Scientist: The target is a DUF3783 domain-containing protein from Clostridium: MDLINEKVILAYGLTGADEEKFNDLLVKQNILPCRVIKKNMGNVTIREVLRDVKKTEGNSELPNEKLLIFSNFADKELYELIDDIRQIKSSDTILAAVTPTSINWTVSYLMHHLIAEREAYKKSK

The starting binder is a nanobody: QLQLVESGGGLVQAGGSMRLSCAASRNIAHAPVGWHRQAPGKQRELVAKIFYSYTDYADSVKGRFTISRDNTKNTVYLQMNSLKVEDTAVYYCAARAIVNDREYWGQGTQVTVSS

Backbone model:
Amino acid sequence: MDLINEKVILAYGLTGADEEKFNDLLVKQNILPCRVIKKNMGNVTIREVLRDVKKTEGNSELPNEKLLIFSNFADKELYELIDDIRQIKSSDTILAAVTPTSINWTVSYLMHHLIAEREAYKKSK
Amino acid sequence: QLQLVESGGGLVQAGGSMRLSCAASRNIAHAPVGWHRQAPGKQRELVAKIFYSYTDYADSVKGRFTISRDNTKNTVYLQMNSLKVEDTAVYYCAARAIVNDREYWGQGTQVTVSS
Repeated sequence: MDLINEKVILAYGLTGADEEKFNDLLVKQNILPCRVIKKNMGNVTIREVLRDVKKTEGNSELPNEKLLIFSNFADKELYELIDDIRQIKSSDTILAAVTPTSINWTVSYLMHHLIAEREAYKKSK
Repeated sequence: QLQLVESGGGLVQAGGSMRLSCAASRNIAHAPVGWHRQAPGKQRELVAKIFYSYTDYADSVKGRFTISRDNTKNTVYLQMNSLKVEDTAVYYCAARAIVNDREYWGQGTQVTVSS
């Protein structure tokens, strides 16, 4: 069975207190599984991460960011989860849902796209 | 900075209809968006919310108000039907970015329902 159809959270760059708070939330909400994206996985596609493909060639290092990507969550459920995550003060963590378009993107491409959106929100103009 | 601008408010007779618009200066297709209102002397309350296909409403407006969006225009709407004097308030649009932890608010638009 292709695991791409199960609810999955992809996590990148969470360490220390942020990681602990996020894990506590997942346990309390009974949400599993969580899959870790590593710094050297920039050329791996979101689909490949969801399939747990072990691909490290290419040495595309990801930026120093905190990222949570949600796959196959219902819209209402995701809405509520996002609200819960923000309440635990996970500052500057980028949140995103997997879409039919983004599932085919590399992690690096998706992350730079999200960073650009964040910067556009912050620019005074 | 992401800016939200409400429009469409004004004076309307009870039983009438009005559509509010919330125009965003940046793409908000992936952000939770809500309409809030604040009547004089009362606390601001969430009236309607939208996130992708998920919508929900305060009990006081269910069946009368409809939230919708047009992502090609970066605009969220609130269609208000069967208006009551009790709906008189300043209506605010708010968006919660998911790429950061900030909440962005518009300046508000006055809706006045006369009997």

Where do they meet?

Colleague: Mainly on two helical stretches of the target, Asp75 to Arg86 and Leu114 to Lys122, and a strand around its Leu95. Numbering is sequential along each chain, rather than an antibody scheme. All structures and outcomes here are predictions and may not reflect real binding.

Scientist: The start is our reference until something beats it. Binder Pro32, in CDR1, rests against target Tyr79. Does P32A enhance affinity?

Colleague: Yes, predicted affinity is enhanced, and this design becomes the reference. Alanine still meets Tyr79, and some contacts elsewhere disappear, so contacts alone don't explain the gain.

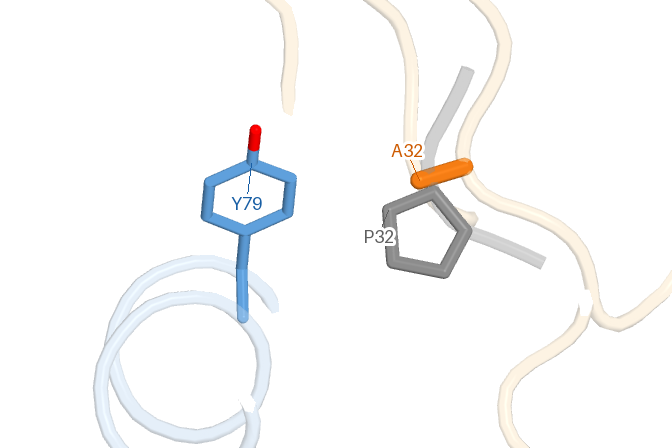
P32A beside target Tyr79, with the old side chain gray, the new one orange and target residues blue. Dashes in these pictures mark polar contacts in a single prediction; the description keeps to bonds found in a majority of the models.

Scientist: In CDR2, Tyr54 lies against target Asp75, Lys76 and Tyr79. In CDR3, Ala97 touches target Tyr121 and hydrogen-bonds through its backbone to Arg86. Does Y54W with A97P weaken binding?

Colleague: No, it strengthens predicted binding, and both replacements enter the reference. Each keeps its partners, while binder Leu2 and Val99 gain contact with target Tyr121. Tryptophan may cover more surface and proline may stiffen the loop, but their contributions aren't separable.

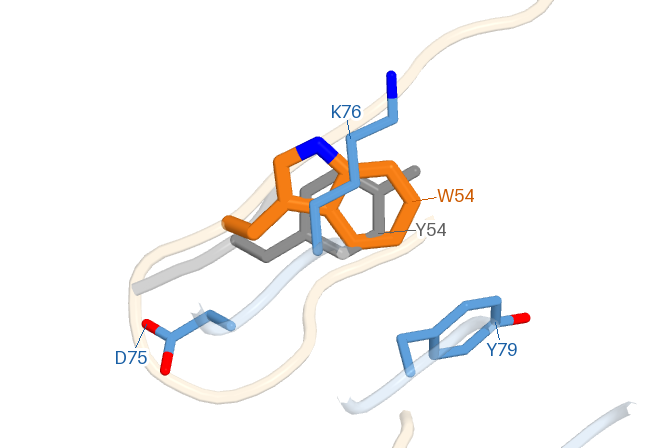
Y54W with target Asp75, Lys76 and Tyr79.

Scientist: Lys49, in CDR2, also touches target Tyr79. Is it true that K49M binds more poorly?

Colleague: No, predicted binding is comparable, so the reference stands. Methionine keeps that contact, suggesting that lysine's hydrocarbon stem matters more than its charge.

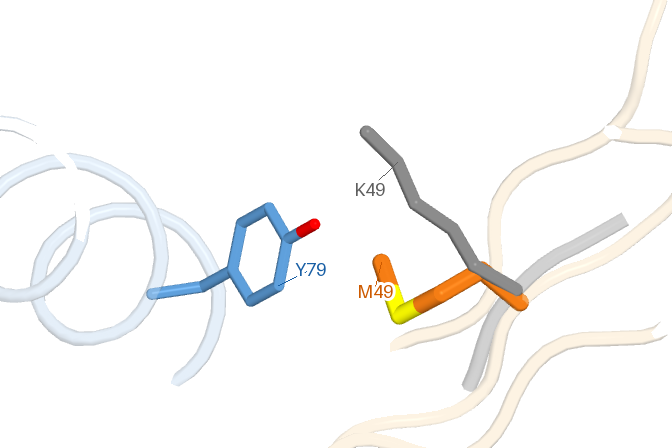
K49M beside target Tyr79.

Scientist: Ile98, in CDR3, sits against target Ile82 and Ala96, its backbone bonded to Arg86. Tighter or looser after I98Y?

Colleague: Looser, by prediction. Tyrosine reaches further along the target strand, to Leu95 and Ala97, but loses the Arg86 hydrogen bond. Its bulk may displace the loop.

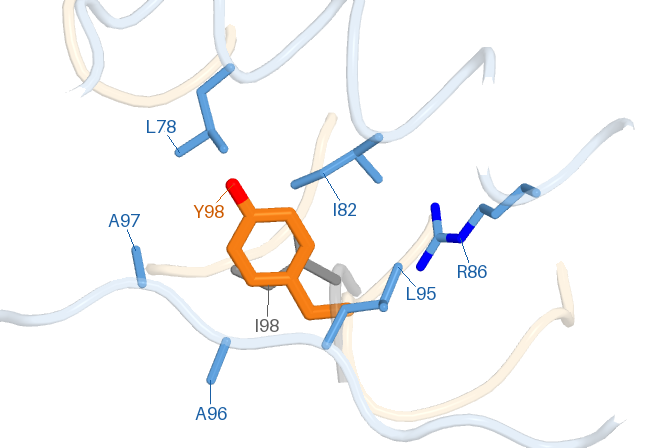
I98Y among target Ile82, Arg86, Leu95, Ala96 and Ala97.

Scientist: Binder Trp54 covers target Asp75, Lys76 and Tyr79, while Pro97 meets target Arg86 and Tyr121. Does W54Y with P97M enhance affinity?

Colleague: No, expected affinity is greatly diminished. Both positions keep their partners, but binder Ile98 loses its bond to target Arg86, and Val99 leaves target Leu114. Losing proline may unsettle CDR3, compounding any cost of the smaller ring at 54.

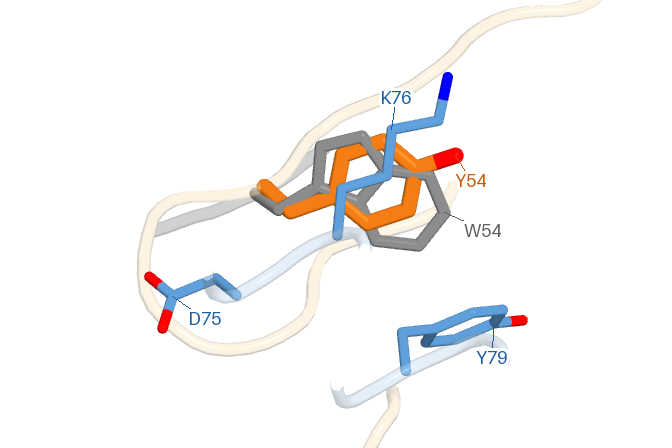
W54Y with target Asp75, Lys76 and Tyr79.

Scientist: At that same patch under Trp54, does W54D weaken binding?

Colleague: Yes, severely, in the prediction. Aspartate stays against target Asp75 and Lys76 but loses Tyr79. It probably suffers both from lost aromatic packing and from placing negative charge beside Asp75.

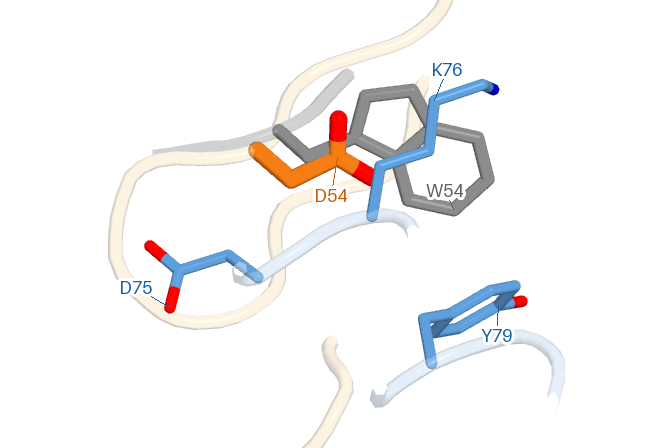
W54D with target Asp75, Lys76 and Tyr79.

Scientist: Suppose W54I at that patch accompanies R96Y in CDR3, where Arg96 lies against the like-charged target Arg86. Would you expect poorer binding?

Colleague: Yes, far poorer predicted binding. The nanobody can't be placed reliably, so its new contacts are unknown. Losing the broad ring at 54 may hurt, though either replacement could be responsible.

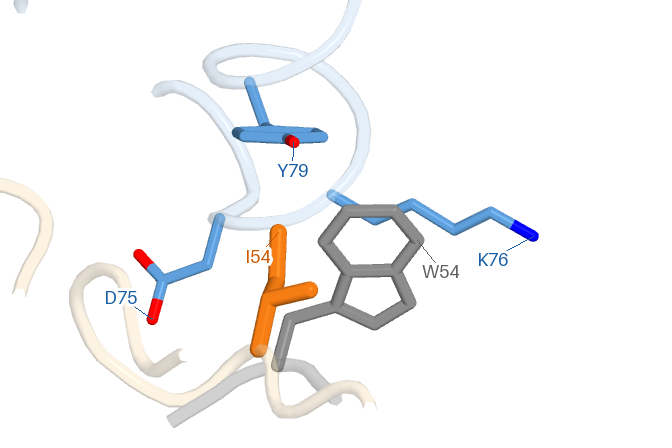
W54I with target Asp75, Lys76 and Tyr79.

Scientist: In CDR2, Tyr52 touches target Asp75, and Ser53 hydrogen-bonds to it through both backbone and side chain. Tighter or looser after Y52R with S53N?

Colleague: Looser, as modelled. Arginine gains a salt bridge to Asp75 and touches target Leu78, but asparagine keeps only the backbone bond. The charge pair may not repay the loss of serine's hydroxyl and tyrosine's ring.

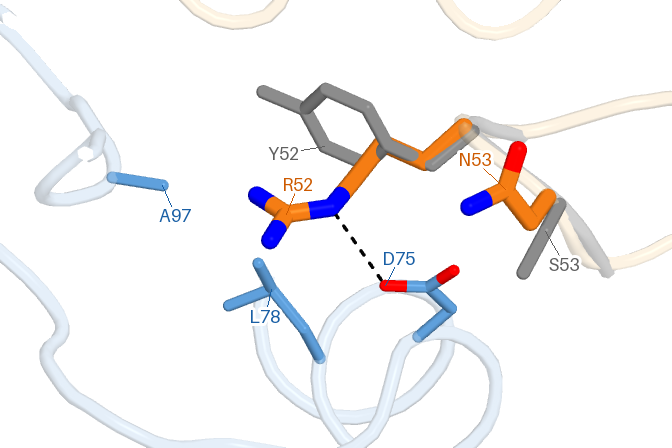
Y52R and S53N near target Asp75, Leu78 and Ala97.

Scientist: Arg26, in CDR1, touches target Ala120 and Tyr121, bonding to the Ala120 backbone. Val99, in CDR3, nestles among target Leu114, Glu117, Arg118 and Tyr121. Does R26Y with V99I enhance affinity?

Colleague: No, computed affinity is comparable, and neither is kept. Tyrosine retains the packing without the hydrogen bond, while isoleucine adds target Ile94. The effects may cancel, or both may be small.

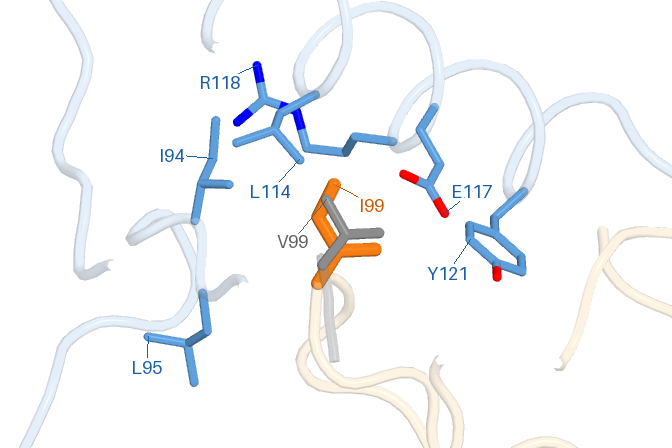
V99I among target Ile94, Leu114, Glu117, Arg118 and Tyr121.

Scientist: Phe51, in CDR2, presses against target Leu78 and Tyr79. Does F51H weaken binding?

Colleague: Yes, predicted binding falls sharply. Histidine touches the same residues, so lost contacts aren't the explanation. Its smaller, more polar ring probably suits this hydrophobic patch poorly.

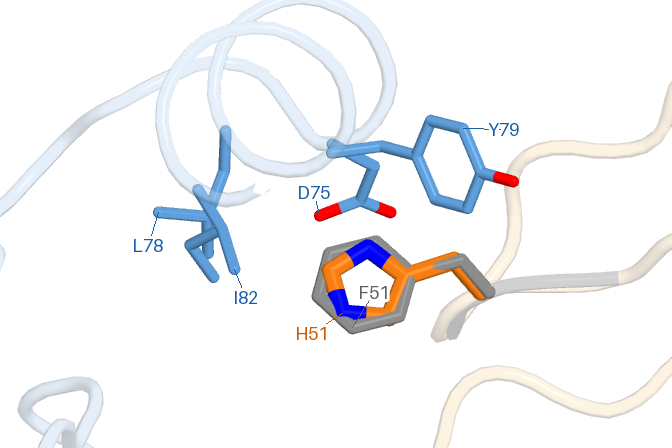
F51H among target Asp75, Leu78, Tyr79 and Ile82.

Scientist: Take F51W on that patch together with I98Y, where isoleucine meets target Ile82, Arg86 and Ala96. Is it fair to suspect poorer binding?

Colleague: Yes, it is predicted to be much poorer, with no dependable arrangement of the complex. Two larger rings may crowd the site. I98Y is already unfavorable alone, and tryptophan's share is uncertain.

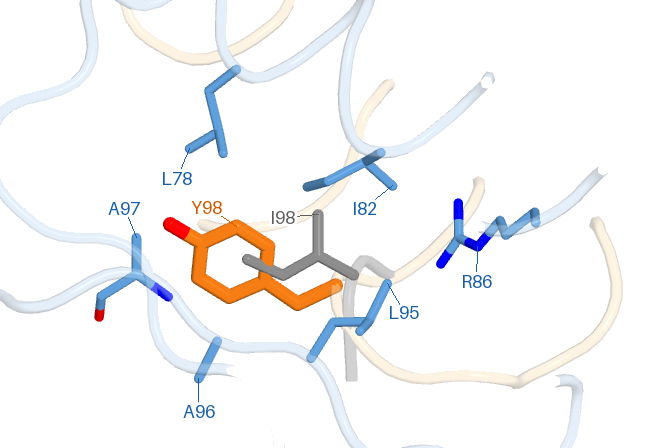
I98Y laid onto the earlier design's pose, near target Ile82, Arg86 and Ala96.

Scientist: Binder Arg96 sits close to the positive target Arg86. Tighter or looser after R96K?

Colleague: Neither, really, in the prediction, so the reference keeps arginine. Lysine only grazes target Asp83, and binder Pro97 loses its backbone bond to Arg86. That loss may offset any relief from repulsion.

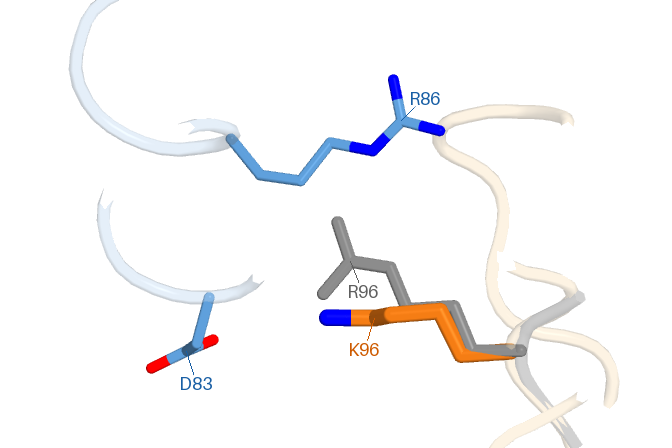
R96K near target Asp83 and Arg86.

Scientist: His30, in CDR1, just brushes target Thr99, and binder Ser53 bonds to target Asp75. Does H30T with S53H enhance affinity?

Colleague: No, predicted affinity is diminished. Threonine gains a hydrogen bond to target Glu117, but position 53 loses its side-chain bond, and binder Tyr104 loses one to the target's Tyr121 backbone. Serine again looks useful, though neither design isolates it.

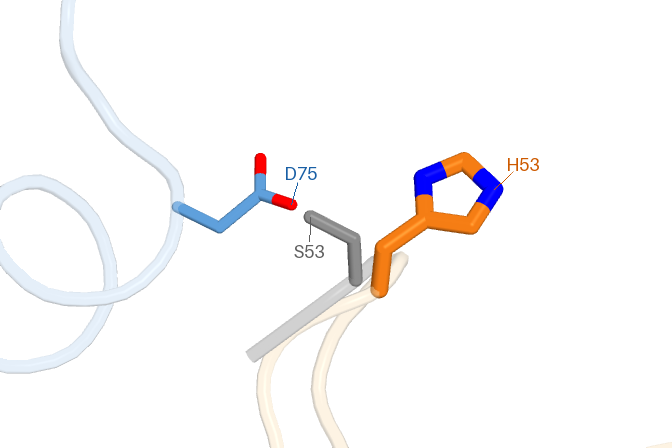
S53H beside target Asp75.

Scientist: Binder Arg26 leans on target Ala120 and Tyr121, bonding to the former's backbone. Does R26Q weaken binding?

Colleague: No, modelled binding looks unaffected, and the reference stays. Glutamine preserves both packing and hydrogen bond, so the positive charge seems dispensable.

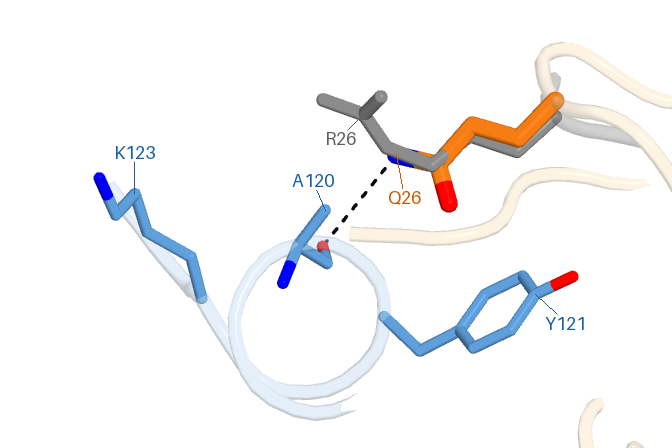
R26Q near target Ala120, Tyr121 and Lys123.

Scientist: Back to binder Phe51, against target Leu78 and Tyr79. In your opinion, does F51E bind more poorly?

Colleague: Yes, far more poorly by prediction, and no trustworthy binding position emerges. Burying a carboxylate on a nonpolar patch is probably costly, consistent with histidine's result.

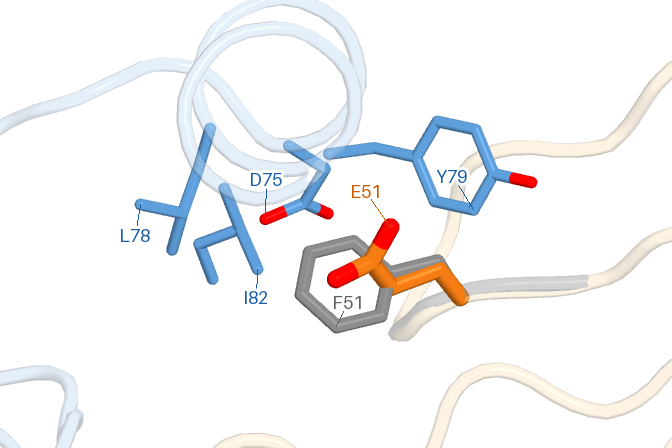
F51E laid onto the earlier design's pose, near target Leu78, Tyr79 and Ile82.

Scientist: Binder Tyr52 touches target Asp75, and Ile98 meets target Ile82, Arg86 and Ala96. Tighter or looser after Y52F with I98D?

Colleague: Much looser, as computed, with a complex too uncertain to read contacts from. Charge in the hydrophobic site at 98 seems likelier to hurt than a missing hydroxyl at 52, but the two aren't separated.

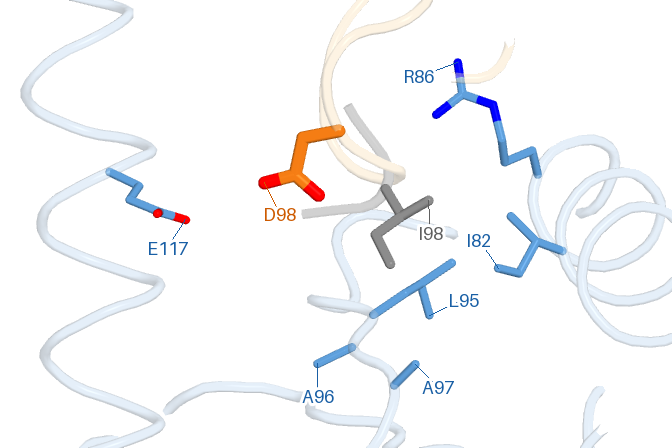
I98D with target Ile82, Arg86, Leu95 and Ala96.

Scientist: With Tyr52 beside the acidic target Asp75, does Y52K enhance affinity?

Colleague: No, expected affinity is diminished. Lysine touches Asp75 without forming a salt bridge. Together with the arginine design, this suggests that a ring serves better here than a complementary charge.

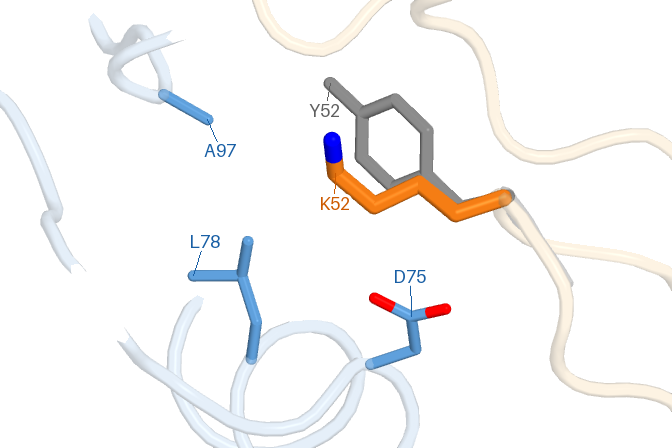
Y52K near target Asp75, Leu78 and Ala97.

Scientist: In CDR3, Arg96 lies against target Arg86, and Asn100 bonds to that residue through its backbone. Does R96K with N100I weaken binding?

Colleague: No, it strengthens predicted binding, and both join the reference. Lysine only skims target Asp83 and Arg86. Isoleucine keeps the backbone bond and settles against target Arg118, Tyr121 and Lys122. Since R96K alone changes little, N100I probably supplies the gain, by covering the tyrosine ring and the hydrocarbon stems of its charged neighbors.

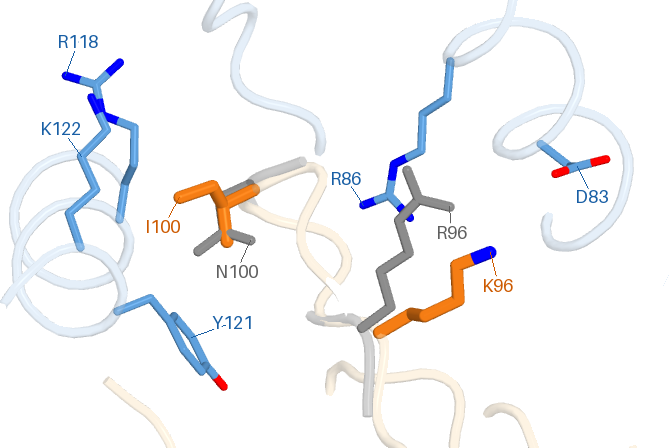
N100I and R96K with target Asp83, Arg86, Arg118, Tyr121 and Lys122.

Scientist: Which design ranks highest overall?

Colleague: The one carrying P32A, Y54W, R96K, A97P and N100I. It is predicted to bind far better than the start, with a confidently modelled interface: QLQLVESGGGLVQAGGSMRLSCAASRNIAHAAVGWHRQAPGKQRELVAKIFYSWTDYADSVKGRFTISRDNTKNTVYLQMNSLKVEDTAVYYCAAKPIVIDREYWGQGTQVTVSS

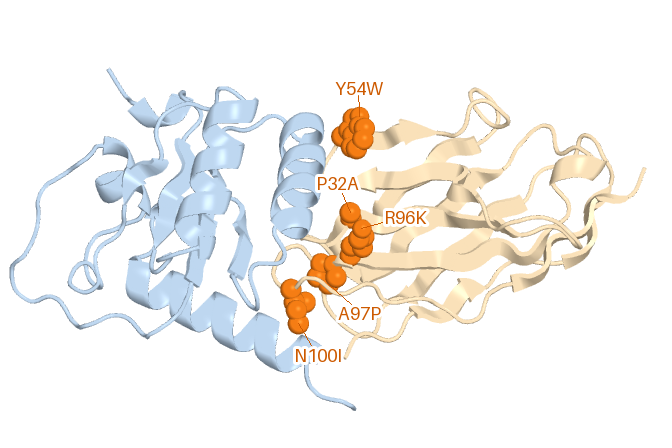
The whole final complex, with the target pale blue, the binder pale orange and side chains that differ from the start as orange spheres.

Scientist: So what does this target want from a binder?

Colleague: Along the target helix bearing Asp75, Leu78 and Tyr79, the predictions favor an aromatic CDR2: Phe51, Tyr52 and Trp54, with Ser53 offering a small hydrogen-bonding side chain. Nearby, at binder position 32, they prefer alanine to proline.

In CDR3 they favor Pro97, at least alongside Trp54, followed by branched aliphatic residues. Ile98 fits against target Ile82 and the strand, Val99 and Ile100 cover the surface around target Tyr121, and the loop's backbone hydrogen-bonds to target Arg86.

Binder positions 26, 49 and 96 tolerate some change. The predictions argue against polar or acidic residues at 51, aspartate at 54, positive charge at 52, and extra bulk or, probably, charge at 98. An added salt bridge or hydrogen bond doesn't by itself ensure better predicted binding.